The binder covered a patch of the archaeal large ribosomal subunit protein uL30 made up of several helices and the loops beside them. An exposed tryptophan and a leucine offered nonpolar surface there, surrounded by a mixture of acidic and basic side chains.

Target sequence: MTWAIVRIRGHVRRSAAVEDTLRMLRLTRTNHCVILSQNDATRGMVRKVKDFVTWGDISAETVAKLLLKRGRSDGNGRIDDAYVKSNSKFKSIWDFAQALTKGEANVNDIRGLRPVLRLHPPRGGFKAIKRPFRDFGDLGYRGEAINPLLDSMIAEEAS

The starting design was a helical minibinder of 63 residues: MTDEEEDAEHAEQYQQMSAELLEVVLANNQRRLRKAKPSDEKARRRYRRLIALIKKRLAELAQ

This is the structural model for those sequences.
């Protein structure tokens, strides 16, 4: 129902269509991540930029971790349950994460939430950013394997 | 909503979470408690209650 899309290749020579599509997805830098519903428009855009991104089926737990660790408001504040409760119809990050993964919500349903998540490079690095995931690289669709990738990109927080 | 009703809702949510996610949620609530103003007793009591619920669930998962 819902994809997380991560830009993993930097600026290289590419067509105007690819540049426009990356801009429309708000994927202007490597290691930036967006969370979008699966629909005809999203599928078309991802196909156009498939050589620059990896994407997959994000789980509610991964959404919750991303928002808690990397989520930011327009004022650059951290996202917590109070923020979500005050700025949306949802009672908590967990309620929102469940609705989002089911396709019943969008990131913009939370007022002031920045739609792009800035992630760290994955621990251990990428295998091969110019080769498809199915061929032992990193590009393209990876299904549920997007979740461990995102976990590795959230970076360590002091306990 | 009463504190008991709020705590029951949170406990239900925590039942659905893995230990890994619960550790992230715990750390977040501990940070919020540290940053809360000493004079804001209502917020401080709330964070303490949530932390206790999370720790209880983590202990249950550890068996």
């Amino acid at each position: 129902m819902t994809w997380a899309i991560v830009r993993i290749r930097g600026h290289v020579r590419r067509s105007a269509a690819v540049e426009d599509t990356l801009r429309m997805l708000r994927l202007t830098r490597t290691n930036h991540c967006v969370i979008l519903s699966q629909n005809d428009a999203t599928r078309g855009m991802v196909r156009k930029v498939k050589d620059f991104v990896t994407w997959g089926d994000i789980s509610a737990e991964t959404v919750a971790k991303l928002l808690l660790k990397r989520g930011r408001s327009d004022g650059n504040g951290r996202i917590d349950d109070a923020y979500v409760k005050s700025n949306s119809k949802f009672k908590s990050i967990w309620d929102f994460a469940q609705a989002l993964t089911k396709g019943e919500a969008n990131v913009n349903d939370i007022r002031g939430l920045r739609p792009v998540l800035r992630l760290h490079p994955p621990r251990g690095g990428f295998k091969a950013i110019k080769r498809p995931f199915r061929d032992f690289g990193d590009l393209g669709y990876r299904g549920e394997a997007i979740n461990p990738l995102l976990d590795s990109m959230i970076a360590e927080e002091a306990s | 909503m009463t504190d008991e009703e709020e705590d029951a809702e949170h406990a239900e949510q925590y039942q659905q979470m893995s230990a890994e996610l619960l550790e992230v949620v715990l750390a977040n609530n501990q940070r919020r408690l540290r940053k809360a103003k000493p004079s804001d007793e209502k917020a401080r009591r709330r964070y303490r209650r949530l932390i206790a619920l999370i720790k209880k669930r983590l202990a249950e998962l550890a068996q």

All structures were computed, and every effect on binding reflects a model's assessment of the interface rather than a measurement. Each mutant was compared with the baseline, meaning the best design up to that point. Of the residues discussed, those numbered below 50 are the binder's and those above 60 are the target's.

The first mutant combined V24I and N28T in the binder's second helix and gave a predicted loss. Val24 had rested against the target's Leu68 and Lys69, with Asn28 also on Leu68. The mutant could not be placed reliably on the target, so there were no new contacts to show which replacement did the harm.

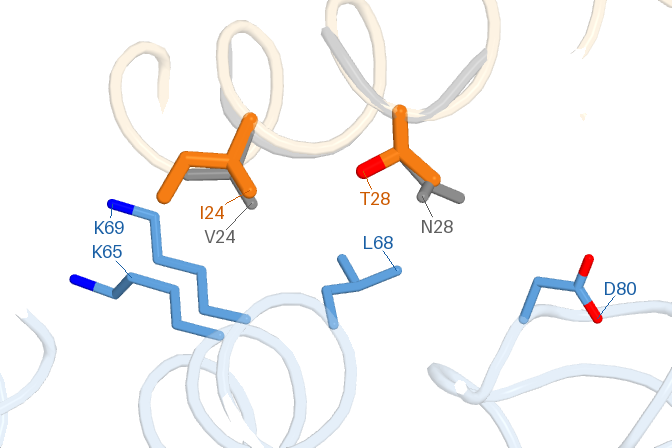
V24I and N28T laid onto the earlier pose near target Lys65, Leu68, Lys69 and Asp80, with old side chains gray, new ones orange and target residues blue. These views use one predicted model apiece and draw its polar contacts as dashes; the text follows the consensus of the predictions, so the two can differ.

A27E with R31W, in the same helix, produced a large predicted gain. Arg31 had held its positive charge close to the target's Arg78, while Ala27 had no stable partner. Now Trp31 lay against Arg78 and Glu27 formed a salt bridge with it, plausibly turning repulsion into attraction. Asn28 also gained a hydrogen bond to the Ile79 backbone, and Gln16 lost one to Gln98. Both replacements entered the baseline, their separate contributions unknown.

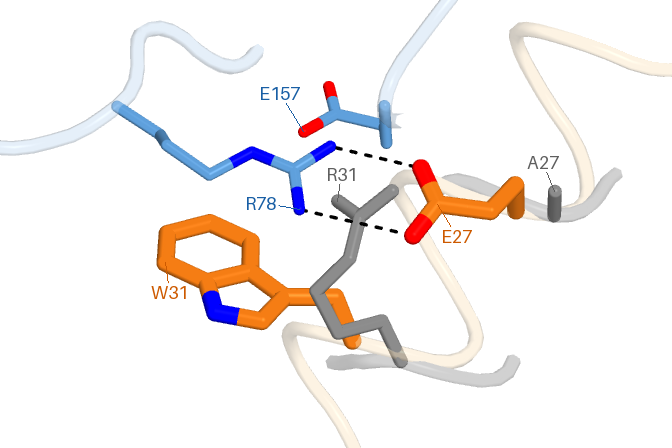
A27E and R31W beside target Arg78 and Glu157.

S18K, in the loop between the first two helices, led to a large predicted loss. Ser18 had made both side-chain and backbone hydrogen bonds with the target's Glu61, whereas lysine only grazed it. An opposite charge was apparently no substitute for a short hydroxyl side chain in the right place.

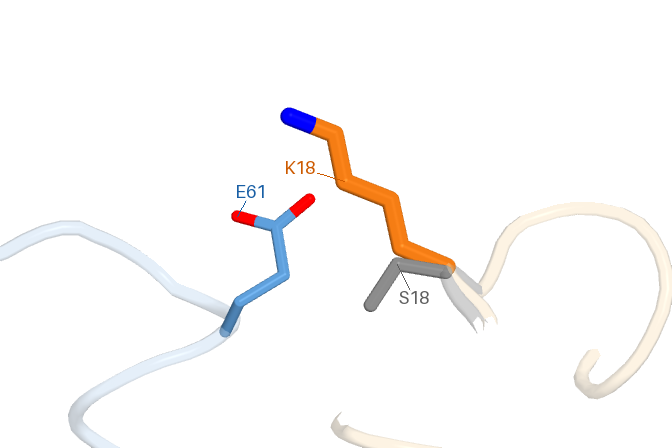
S18K beside target Glu61.

For R32D, in the second helix, the result was a large predicted loss. Arg32 had lain against the target's Asp80 and formed a salt bridge with it. The mutant yielded no dependable bound structure, but putting one carboxylate opposite another was a likely cause.

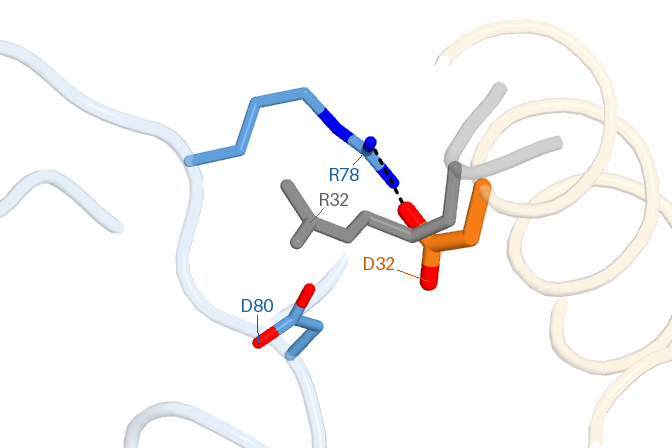
R32D with target Arg78 and Asp80.

E12A and Q13S, both in the first helix, brought a predicted gain. Position 12 had no lasting contact before or after. Ser13 still touched the target's Trp94 but lacked the hydrogen bond that Gln13 had made to Ser92. These contacts did not explain the improvement, and the pair was carried forward together.

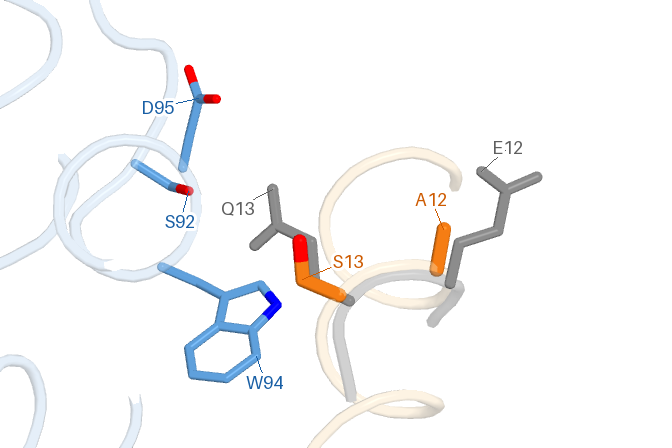
E12A and Q13S with target Ser92, Trp94 and Asp95.

Pairing E20D with L21I at the start of the second helix caused a large predicted loss. Glu20 had formed a salt bridge with the target's Lys65, and Leu21 had nestled among Glu61, Ala64 and Trp94. The mutant's placement was uncertain. Aspartate's shorter reach or isoleucine's branching near the backbone could have spoiled the fit, and both residues generally favor helices less than those they replaced.

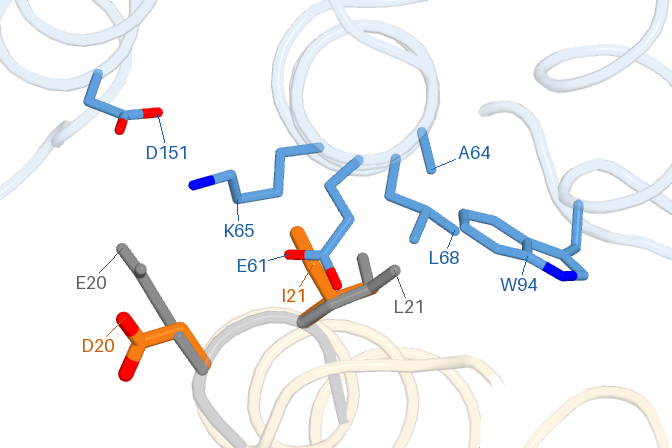
E20D and L21I laid onto the earlier pose among target Glu61, Ala64, Lys65, Leu68, Trp94 and Asp151.

R32F on its own gave a predicted gain and joined the baseline. The salt bridge to the target's Asp80 disappeared, but the ring spread across Arg78, Ile79 and Asp80, suggesting that covering this loop was worth more than the charge pair. New hydrogen bonds linked Asn28 to the Leu68 backbone and Tyr47, in the third helix, to Asp80. Meanwhile Ser18 lost its backbone hydrogen bond with Glu61, and Glu20 came close to that same acid.

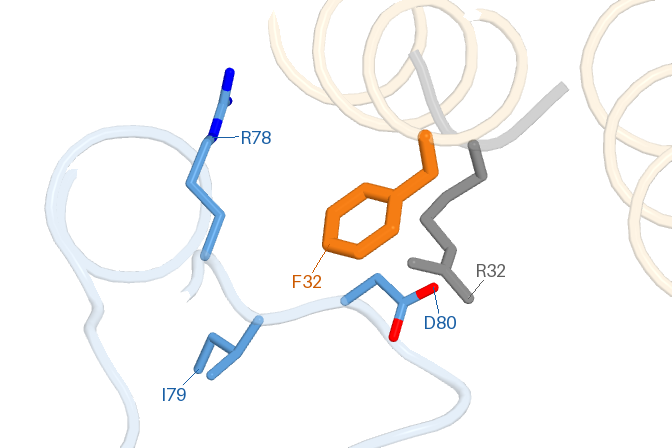
R32F against target Arg78, Ile79 and Asp80.

V24I together with F32M registered a predicted loss. Ile24 touched the same target residues as valine, while Met32 kept Arg78 and Asp80 but missed Ile79. The bond from Asn28 to the Leu68 backbone also went. A flexible chain may have covered the loop less well than a ring, although the isoleucine could have contributed.

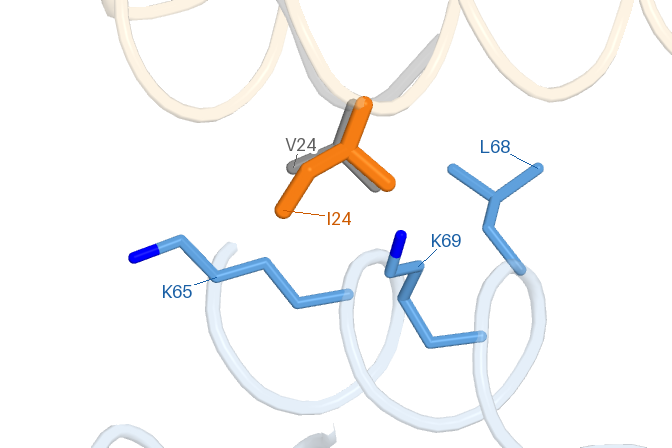
V24I near target Lys65, Leu68 and Lys69.

The mutant carrying S13L and F32K showed a large predicted loss. In the baseline, Ser13 only brushed the target's Trp94, whereas Phe32 covered the loop from Arg78 to Asp80. Removing the ring was therefore the likelier cause, but no trustworthy complex emerged to support that reading.

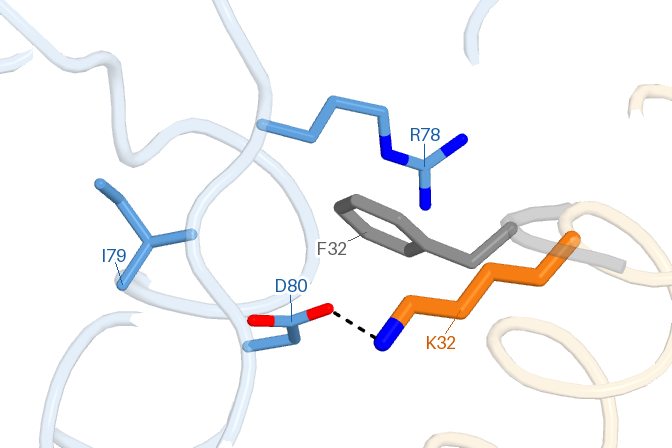
F32K with target Arg78, Ile79 and Asp80.

E20Y and R46L came out as a predicted loss. Tyr20 leaned on the target's Lys65 but could not reproduce glutamate's salt bridge. In the third helix, Arg46 had made glancing contact with Asp80, Asp81 and Ala82, and leucine had no consistent partner. Either missing charge might have mattered.

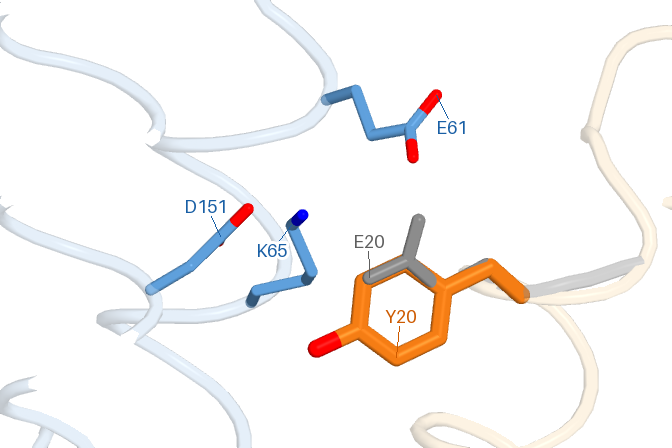
E20Y among target Glu61, Lys65 and Asp151.

With N28Q and W31Y, the predicted loss was large. Gln28 kept the hydrogen bonds to the target's Leu68 and Ile79 backbones and also touched Asp80. Tyr31 stayed on Arg78 and reached Ser159. Elsewhere, Tyr47 lost its bond to Asp80 while Ser18 regained its backbone bond with Glu61. So much was preserved that the contacts hardly accounted for the size of the drop.

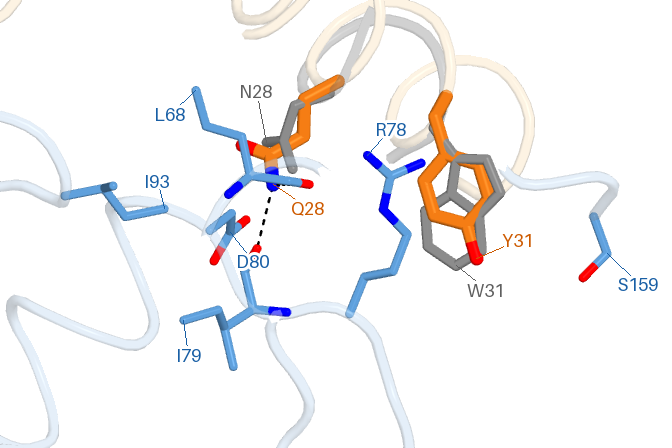
N28Q and W31Y with target Leu68, Arg78, Ile79, Asp80 and Ser159.

Combining W31Y with F32R also resulted in a large predicted loss. Tyr31 remained against the target's Arg78, and Arg32 recovered the Asp80 salt bridge and bonded to the Arg78 backbone. However, position 32 no longer touched Ile79, and the hydrogen bonds from Asn28 to Leu68 and Tyr47 to Asp80 vanished. This agreed with the earlier preference for phenylalanine over arginine, with the smaller ring at 31 possibly adding to the cost.

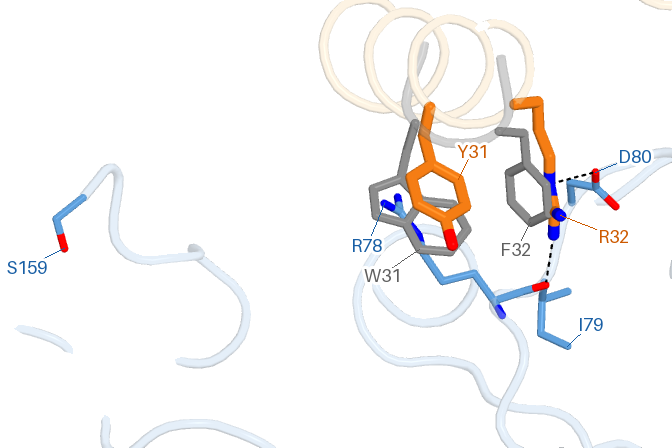
W31Y and F32R with target Arg78, Ile79, Asp80 and Ser159.

S18T plus N28D gave a large predicted loss. Thr18 preserved a hydrogen bond to the target's Glu61. Asp28, lacking asparagine's amide donor, lost the bonds to the Leu68 and Ile79 backbones and paired with Arg78, which no longer paired with Glu27. That rearrangement pointed toward position 28, and a new salt bridge between Glu9 and Lys85 evidently did not compensate.

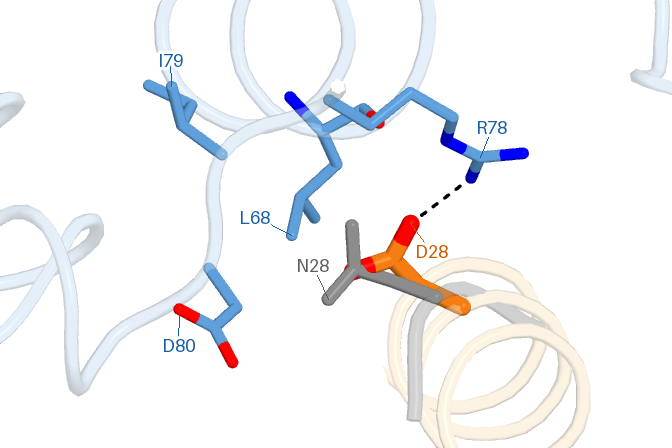
N28D among target Leu68, Arg78, Ile79 and Asp80.

V24I and F32Y together amounted to a large predicted loss. Ile24 again kept valine's partners. Tyr32 hydrogen-bonded to the target's Arg78 backbone, but its ring rested only on Asp80, and the bonds from Asn28 to Leu68 and Tyr47 to Asp80 were lost. The added hydroxyl may have shifted the ring off the loop, though tyrosine was never tested alone.

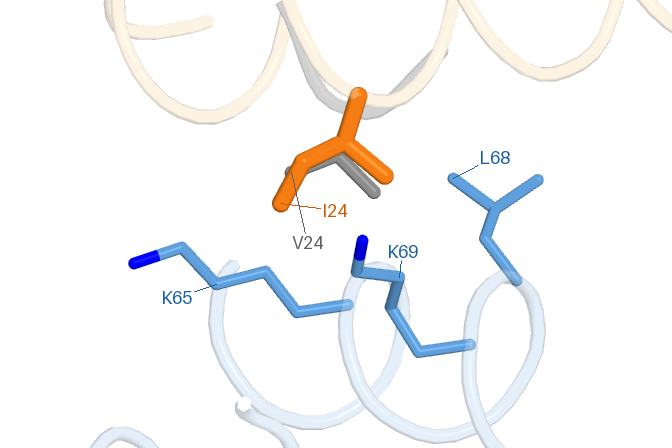
V24I beside target Lys65, Leu68 and Lys69.

V24L with R34V left predicted binding essentially unchanged, and the baseline stood. Leu24 kept the target's Lys65 and Lys69 but not Leu68, and Val34 gave up arginine's contact with Ser159. Unless the two effects offset each other, neither contact seemed essential.

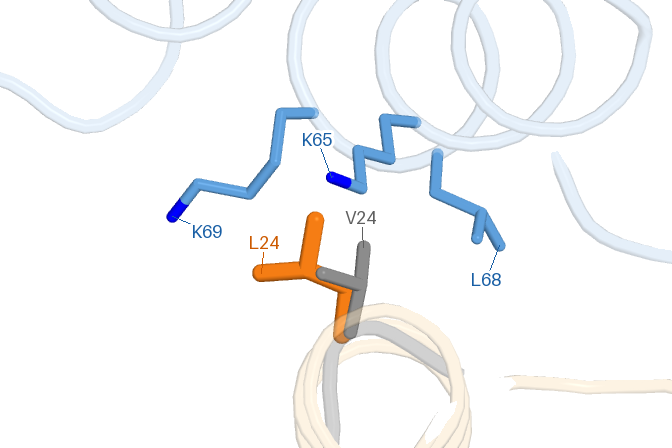
V24L beside target Lys65, Leu68 and Lys69.

E20W was about neutral in the prediction and was not kept. Glu20 had balanced a salt bridge to the target's Lys65 against closeness to the acidic Glu61 and Asp151. Tryptophan lay against all of them, so added surface and relief from repulsion may have repaid the lost charge pair.

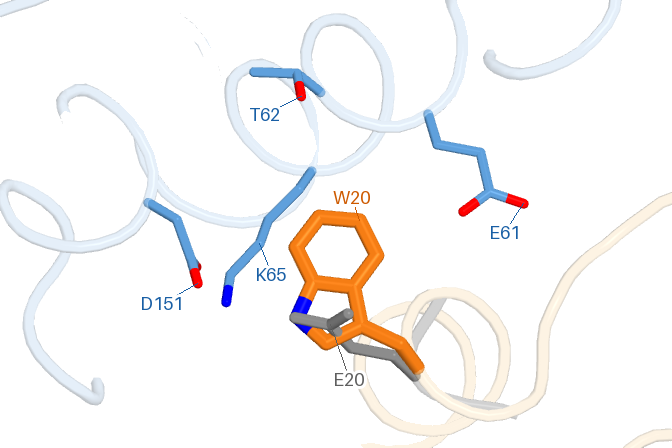
E20W among target Glu61, Thr62, Lys65 and Asp151.

S13R made no appreciable difference to predicted binding, so serine stayed. Where Ser13 had scarcely reached the target's Trp94, arginine lay along Ser92, Trp94 and Asp95, hydrogen-bonding to Ser92 and forming a salt bridge with Asp95. The cost of ordering and desolvating a long, charged side chain may have cancelled these additions.

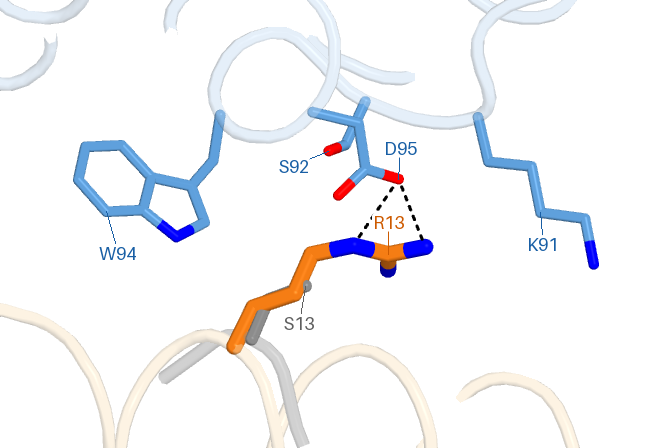
S13R with target Lys91, Ser92, Trp94 and Asp95.

Q16W combined with S18K produced a predicted loss. Gln16, in the first helix, had both rested on and hydrogen-bonded to the target's Trp94, while the bulkier tryptophan made only marginal contact. Lys18 lost serine's bond to Glu61, and Leu21 slipped off Glu61 too. Both positions seemed better served by their smaller polar residues, although only S18K had been tested alone.

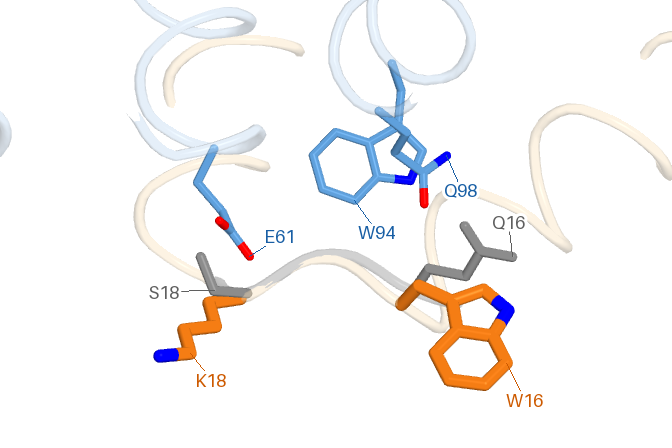
Q16W and S18K with target Glu61, Trp94 and Gln98.

For S13L with E27T, the outcome was a large predicted loss. Leu13 gained contact with the target's Ser92 and Trp94, but Thr27 had no regular partner where glutamate had formed salt bridges with Lys69 and Arg78. Since position 13 had accepted residues as different as serine and arginine, the missing bridges were the more plausible explanation.

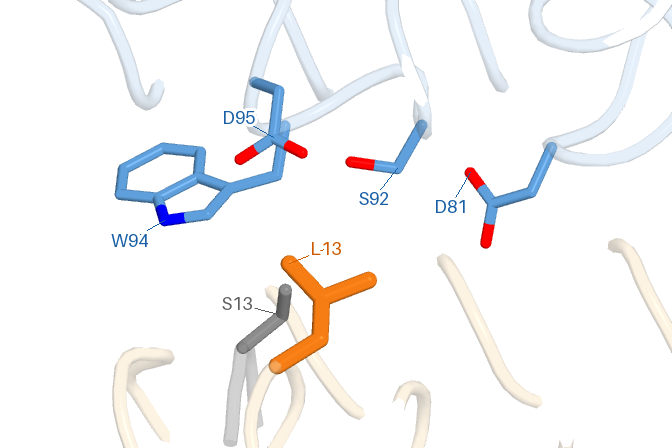
S13L with target Asp81, Ser92, Trp94 and Asp95.

The best design overall carried E12A, Q13S, A27E, R31W and R32F, and showed a large predicted gain over the start.

Its sequence: MTDEEEDAEHAASYQQMSAELLEVVLENNQWFLRKAKPSDEKARRRYRRLIALIKKRLAELAQ

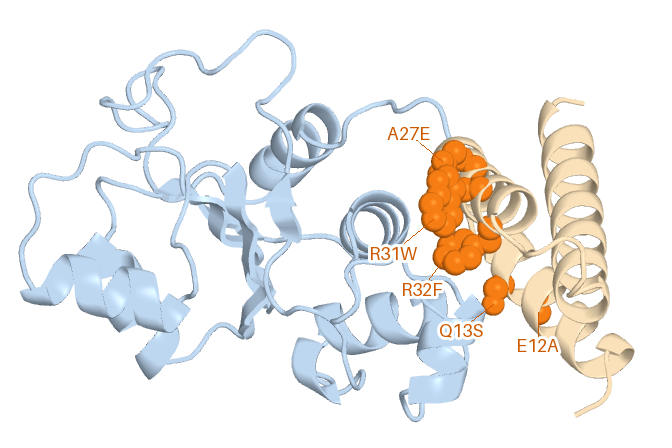
The final complex, with the target pale blue, the binder pale orange and side chains that differ from the start as orange spheres.

Taken together, the predictions favored a binder whose second helix complemented the target loop from Arg78 to Asp80. That meant glutamate at 27 to pair with Lys69 and Arg78, asparagine at 28 to bond to the Leu68 and Ile79 backbones, tryptophan at 31 against Arg78, and phenylalanine at 32 across the loop. The evidence was cleanest at 32, where single replacements ranked phenylalanine above arginine and arginine far above aspartate. The preferences at 27, 28 and 31 rested on paired replacements.

Across the rest of the patch, the favored binder kept a small hydrogen-bonding serine at 18 for Glu61, Gln16 and Met17 on Trp94, leucine at 21 between Glu61, Ala64 and Trp94, and an aliphatic residue at 24. There was room for arginine at 13 or tryptophan at 20, but their extra contacts brought no predicted benefit.

The predictions argued against lysine at 18, an acid facing Asp80, and giving up the acid at 27 or the phenyl ring at 32. They also counselled care with seemingly conservative replacements, since every mutant with isoleucine at 21 or 24, glutamine or aspartate at 28, or tyrosine at 31 or 32 ranked below its baseline, though each carried a second change.